Binder design review: addiction module antitoxin

The target is a bacterial addiction module antitoxin.

Target sequence: MVTSKTKPKLLPFDAARYLTDDAAIAEYMTAVLETEDTDLLLLALSDVARAKGMAQVAKDAGLGRESLYKALAPGAKPRLDTILKVARALGVRFTAHPI

Starting minibinder: GEEEEEEEELEELAREVARALSAMTRFVVGDFSRKREAGEEVSEELRAAVREVFLAGLYFRKAMELLEEARAQ

Computed backbone of the complex, before any changes:
Amino acid sequence: MVTSKTKPKLLPFDAARYLTDDAAIAEYMTAVLETEDTDLLLLALSDVARAKGMAQVAKDAGLGRESLYKALAPGAKPRLDTILKVARALGVRFTAHPI
Amino acid sequence: GEEEEEEEELEELAREVARALSAMTRFVVGDFSRKREAGEEVSEELRAAVREVFLAGLYFRKAMELLEEARAQ
């Protein structure tokens, strides 16, 4: 018998619905990077990936679909090269700026 | 019981907040995207609003996840 605290993972707010063009995606990613919160970064990458289609993003990143889901899951610790492959597949380029 | 009633109330509140955030996000991001598609200038204030509404959604999701963990203990 399961009295689980876990419910179906229904996201009450889904940013993917509003990621309609690359400029909106860029604003989203910029805001998230400025938080310096890696968990939020993974969540944002997941949102953008869902907006573009998880299967297509996995293909473009050279990953299996399961690997992509796992890499972007809450609490994941993906390798940096995985993150760079995913970002490229999303059409996102990271740049460095002095603070 | 009382615990189940509190959980139902939390879920209802979360759903209400999510609906409001979704409406705000649709309005703000929609305005941003429409202006870009039409070739119109996008003010810095509108760009900032897009950033803030997305962050509000992310922090809301994070708060709900943390609250669920705290209540499960």

Every structure and binding effect described here is computed rather than measured.

1. Mutation S22F weakens predicted binding relative to the parent, the best design so far, which is replaced only when a mutant improves on it. Binder S22, in helix 1, hydrogen-bonds with target Y18 through the backbone. The mutant has no reliably modelled complex, so crowding by the much larger phenylalanine ring is only a plausible explanation.

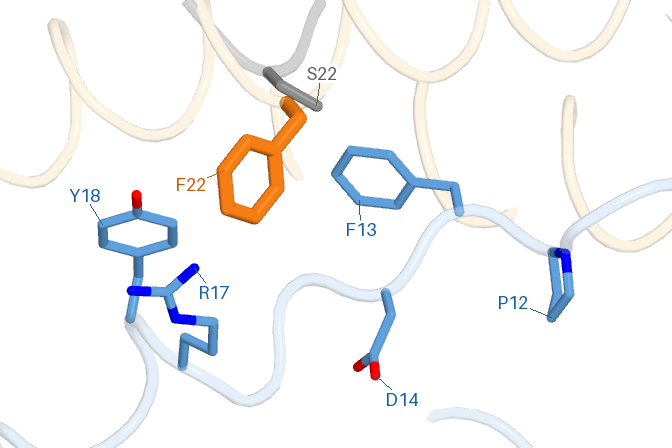
S22F beside target P12, F13 and Y18, with the old side chain in gray, the new one in orange and target residues in blue. Here and below, any dashes link polar atoms that lie close in one sampled model; the text counts only contacts that most of the models share.

2. The R26H mutant is predicted to bind about as well as the parent, which stays. Binder R26, in helix 1, rests against target Y18, while histidine only grazes it. This contact appears to contribute little.

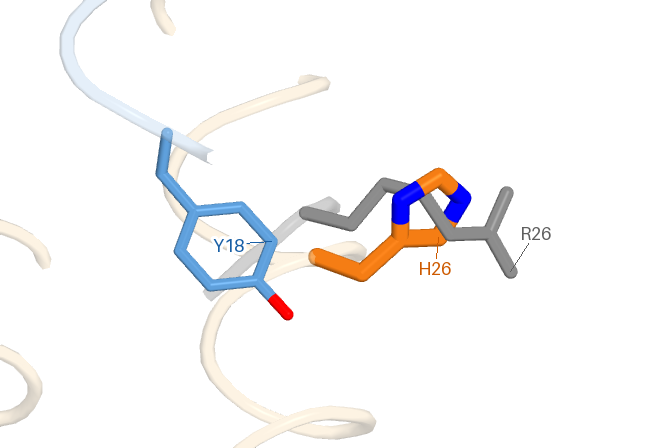
R26H next to target Y18.

3. For L55P, the prediction is a neutral change, and it is not kept. At this helix 2 position, proline meets target A31 just as leucine does. Elsewhere, binder A14 reaches target L10, binder L58 reaches target L40, and binder R51 gains a salt bridge to target E34. These additions may offset the strain that proline usually brings to a helix.

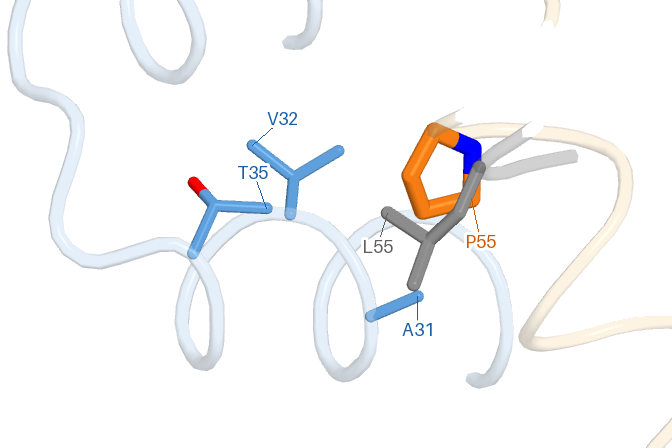
L55P with target A31, V32 and T35.

4. The computed outcome for L21K, F32Q and R36E, compared with the parent, is a loss. Along helix 1, binder L21 lies against target F13, binder F32 covers target A23, A24 and E27, and binder R36 touches target A23. The mutant cannot be placed with confidence. Polar replacements probably suit the nonpolar contacts poorly, and glutamate adds negative charge near an acidic stretch, but the effects cannot be separated.

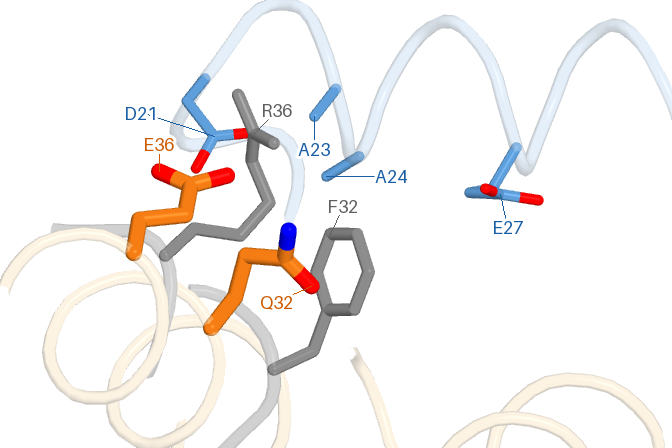
F32Q and R36E overlaid on the parent's pose, near target D21, A23, A24 and E27.

5. For T25S, L58K and R61Q, the predicted verdict is unfavorable. In the parent, T25 contacts target F13 and Y18, L58 contacts target Y28 and L43, and R61 lies along target F13 and L43 while pairing with target D47. No dependable complex emerges for the mutant. A charge in a hydrophobic patch, a lost salt bridge and a missing methyl group could each contribute.

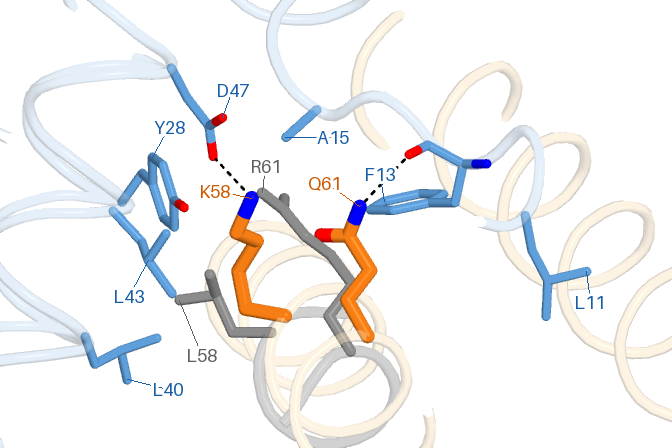
L58K and R61Q among target F13, Y28, L43 and D47.

6. With F54Y, the binder is expected to hold the target more loosely. Binder F54, in helix 2, sits among target A15, Y18, L19 and Y28, and the mutant's placement is uncertain. Tyrosine adds only a hydroxyl, which suggests that this hydrophobic pocket lacks either room or a hydrogen-bond partner for it.

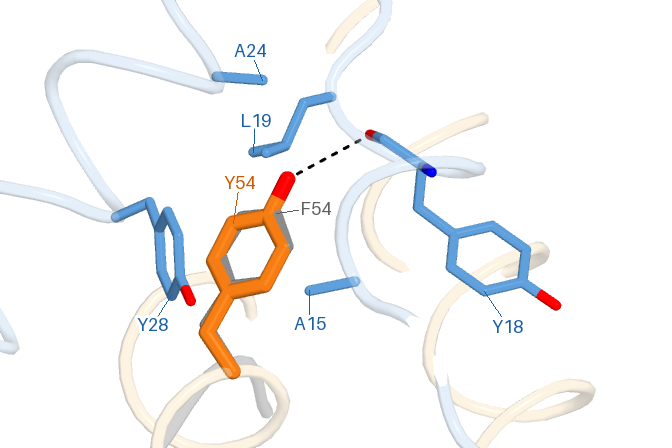
F54Y surrounded by target A15, Y18, L19 and Y28.

7. Mutation L55K greatly improves predicted binding, and this mutant becomes the parent. Lysine keeps leucine's contact with target A31, extends along target E34 and T35, and forms a salt bridge with that glutamate. Its hydrocarbon stem and charged tip seem well matched to a spot where nonpolar surface gives way to acidic surface. Binder R51 also pairs with target E34, although it does so in the neutral L55P too. Binder S22 gains contact with target F13. The improvement comes even though binder E52 now lies near the like-charged target E34 and binder F54 loses touch with target A15 and Y18.

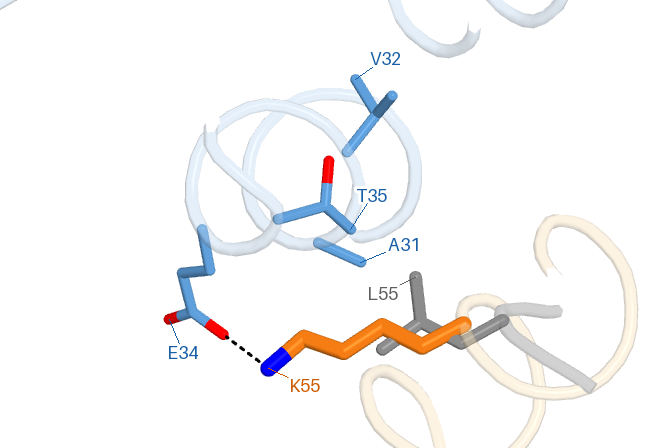
L55K with target A31, V32, E34 and T35.

8. The mutant with T25N, V50R and Y59N is predicted to bind far worse than the parent. Before the change, binder T25 meets target F13 and Y18, binder V50 meets target E27, and binder Y59 meets target T35 and L40. Afterward there is no trustworthy pose. The asparagines may cover nonpolar surface poorly, and arginine may be too bulky at position 50 despite the nearby acid.

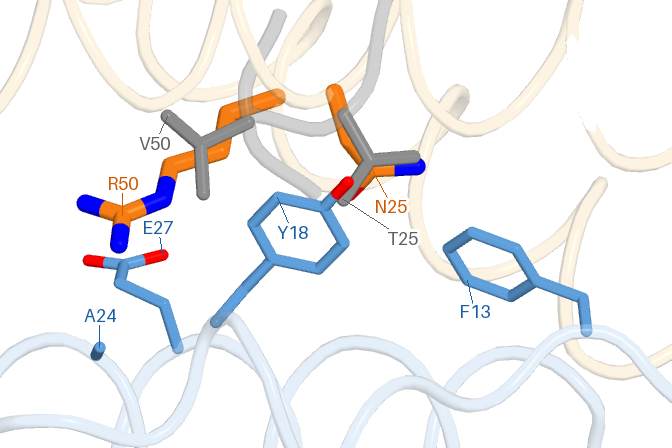
T25N and V50R near target F13, Y18, A24 and E27.

9. In sum, R51W, K55F and L58Y are a large predicted setback. The mutations remove the charges behind binder R51's salt bridges to target E27 and E34 and binder K55's to target E34. They also enlarge binder L58, which nestles among target Y28, V32, L40 and L43. Lost charge pairing and crowding are both plausible, though no convincing complex is available to check.

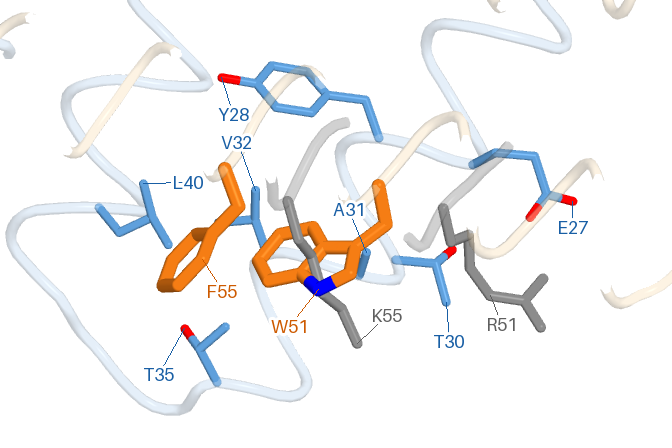
R51W and K55F facing target E27, T30, A31 and T35.

10. Against the parent, the modelled outcome for R36P, K55N and M64Q is a heavy loss. Binder R36 and M64 originally touch target A23 and L10 respectively, and the mutant's contacts are unresolved. Asparagine cannot reproduce binder K55's salt bridge to target E34, while proline may disturb helix 1 and glutamine offers less hydrophobic surface than methionine.

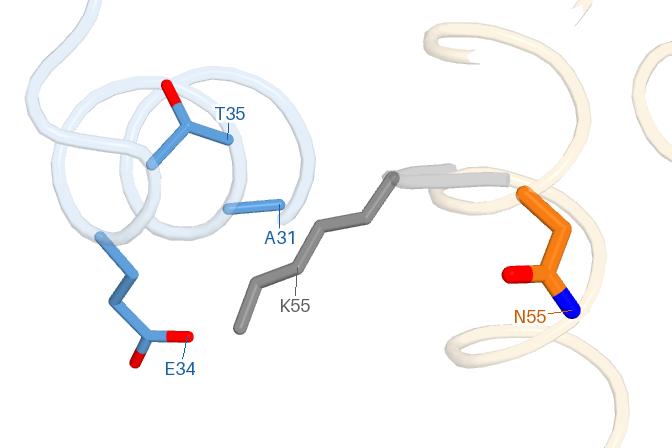
K55N overlaid on the parent's pose, beside target A31, E34 and T35.

11. For binder L10Y, the computed verdict is neutral, and the parent stays. The original helix 1 leucine makes no steady contact, whereas tyrosine reaches the target's own L10, and binder E7 gains a salt bridge to target K7. Both target residues lie in a loop, whose flexibility may limit the value of added contacts.

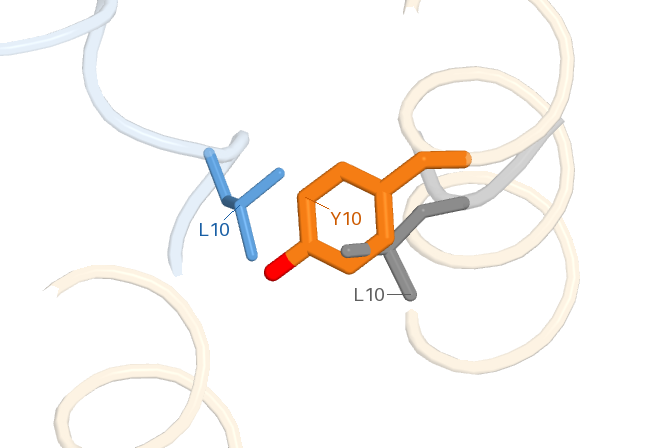
Binder mutation L10Y beside target L10.

12. With A23V, F60Y and K62R, the binder is predicted to hold the target more tightly, and all three join L55K in the new parent. Binder Y60 settles against target F13, which phenylalanine only brushes. Binder R62 keeps lysine's salt bridge to target D37 and its contact with target L40. Binder position 23 has no steady contact before or after, and binder S22 eases away from target F13. The closer aromatic contact is a possible cause, but no mutant isolates it.

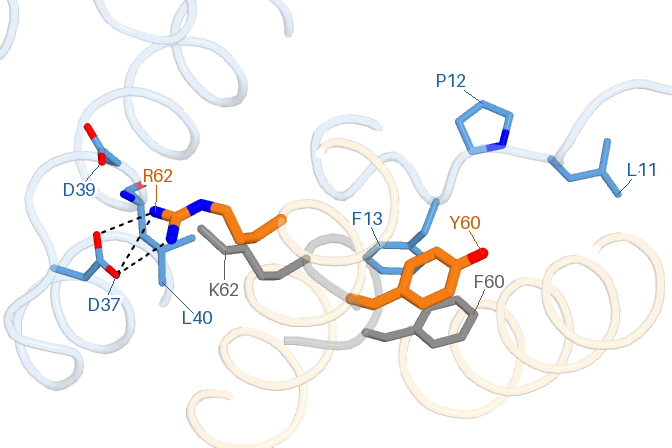
K62R and F60Y with target F13, D37, D39 and L40.

13. Mutations T25S, K55L and L58K sharply weaken predicted binding relative to the parent. The mutant has no well-defined bound position. Leucine at 55 gives up the salt bridge to target E34, serine trims the side chain facing target F13 and Y18, and lysine at 58 would face the hydrophobic target Y28, V32, L40 and L43. Net charge is unchanged, which suggests that where a lysine sits matters.

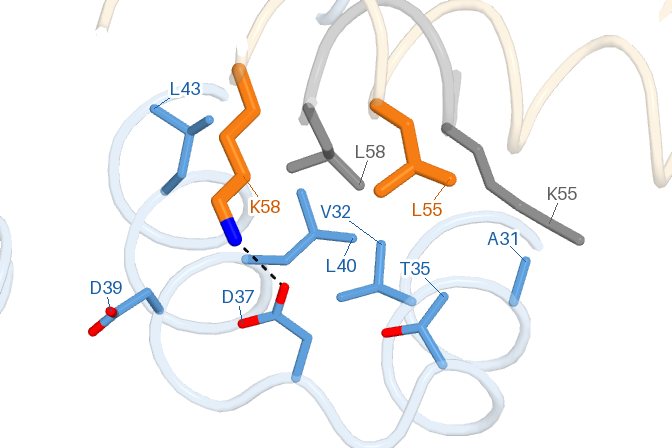
L58K and K55L near target A31, V32, T35, L40 and L43.

14. The K55D mutant is expected to bind far worse than the parent. Binder K55 spans target A31, E34 and T35, whereas the aspartate version yields no reliable complex. A short, acidic side chain probably loses that reach and turns attraction to target E34 into repulsion.

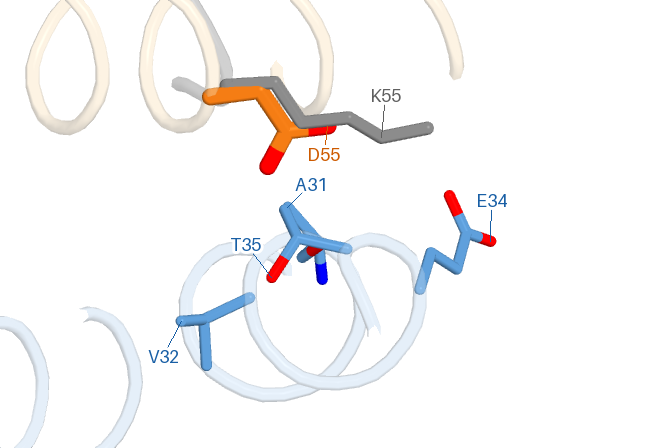
K55D overlaid on the parent's pose, with target A31, V32, E34 and T35.

15. Taken together, S22L, E68R and R71V are a major predicted setback. Binder L22 meets target F13 more fully than serine does, but positions 68 and 71, late in helix 2, lose their contacts with target L10, already faint for 71. Binder S33 loses its hydrogen bond to target D21 and binder K55 no longer lies snugly against target E34, though binder R47 gains packing with target E27. A larger residue at 22 may shift the binder, consistent with S22F, but the other mutations could also be responsible.

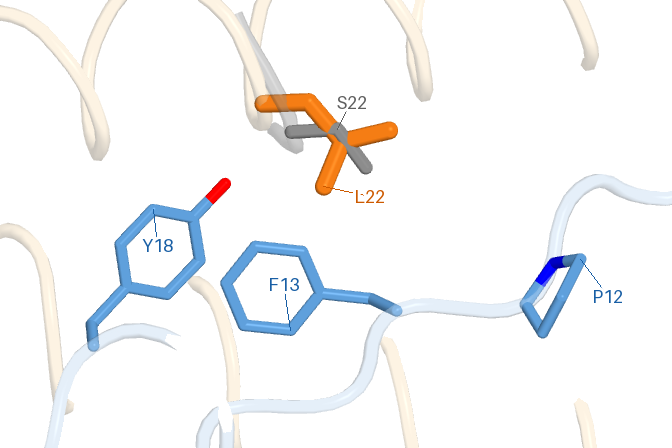
S22L beside target P12, F13 and Y18.

16. The computed result for R47S, L58A and R61N, set against the parent, is a large loss. Binder S47 cannot keep the salt bridge to target E27, and binder A58 only skims target Y28, L40 and L43. Binder N61 retains its contact and hydrogen bond with target F13 but loses target L43 and D47. Binder F54 trades target E27 for A15 and Y18. Missing salt bridges and an underfilled hydrophobic patch are the likely costs.

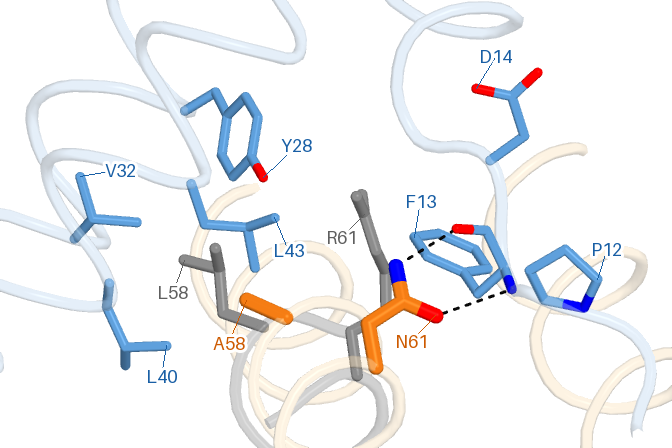
R61N and L58A among target F13, Y28, V32, L40 and L43.

17. For K55L, R61Q and R71M, the predicted verdict is strongly unfavorable. Binder L55 reaches only target A31. Binder Q61 keeps target L43 but loses target F13, and a hydrogen bond replaces the salt bridge to target D47. Binder M71 makes no steady contact, while binder F54 and Y59 lose target E27 and T35 respectively. Relief of the like-charge pairings at target R50 and E34 apparently does not compensate.

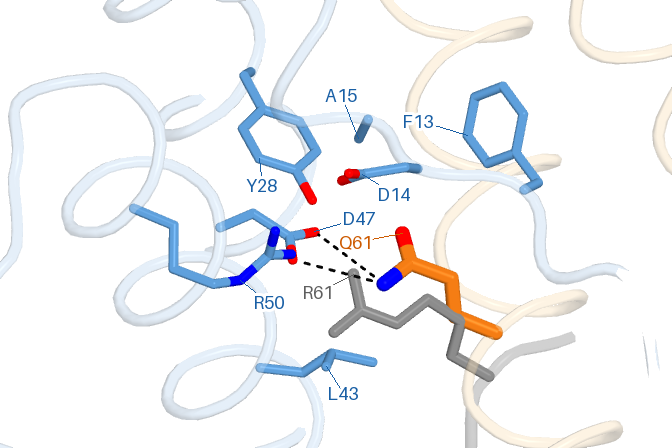
R61Q with target F13, L43, D47 and R50.

18. With T25S, V29D and K55L, the binder is predicted to hold the target far more loosely. Binder T25 and V29 both lean on target Y18 in the parent, and the mutant cannot be reliably positioned. Aspartate would put a negative charge against that ring, serine offers it less surface, and leucine forfeits the pairing with target E34. Their separate shares are unknown.

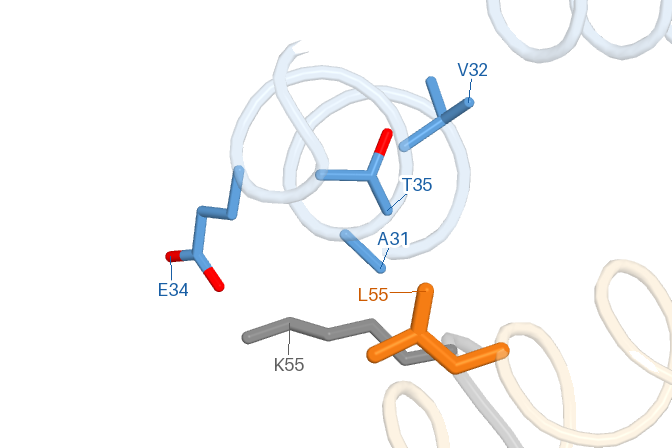
K55L beside target A31, V32, E34 and T35.

The best design is mutant 12, which carries A23V, L55K, F60Y and K62R. Its interface is modelled with confidence, and it is predicted to bind far better than the starting design.

Final sequence: GEEEEEEEELEELAREVARALSVMTRFVVGDFSRKREAGEEVSEELRAAVREVFKAGLYYRRAMELLEEARAQ

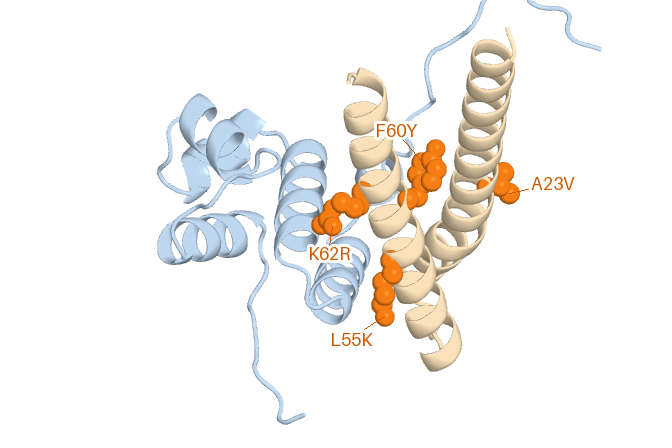
The final complex, with the target in pale blue, the binder in pale orange and side chains that differ from the start as orange spheres.

The predictions favor a hydrophobic center bordered by long, positively charged side chains. The clearest preference is lysine at binder position 55, reaching past target A31 to E34. Binder R47 and R51 pair with target E27, binder R61 with target D47, and binder R62 with target D37, although these positions are tested only in combinations. At the center, the models favor phenylalanine over tyrosine at 54. Combined mutants also support leucine at 58 against target Y28, V32, L40 and L43, and binder L21, T25, V29 and Y60 around the target's F13 and Y18 rings.

The predictions argue against an acid at binder position 55 and a bulky residue at 22. Less directly, they disfavor a charged or much smaller side chain at 58 and polar replacements along the nonpolar face of helix 1. Extra contact with the target's loop at K7 and L10 brings no clear predicted gain.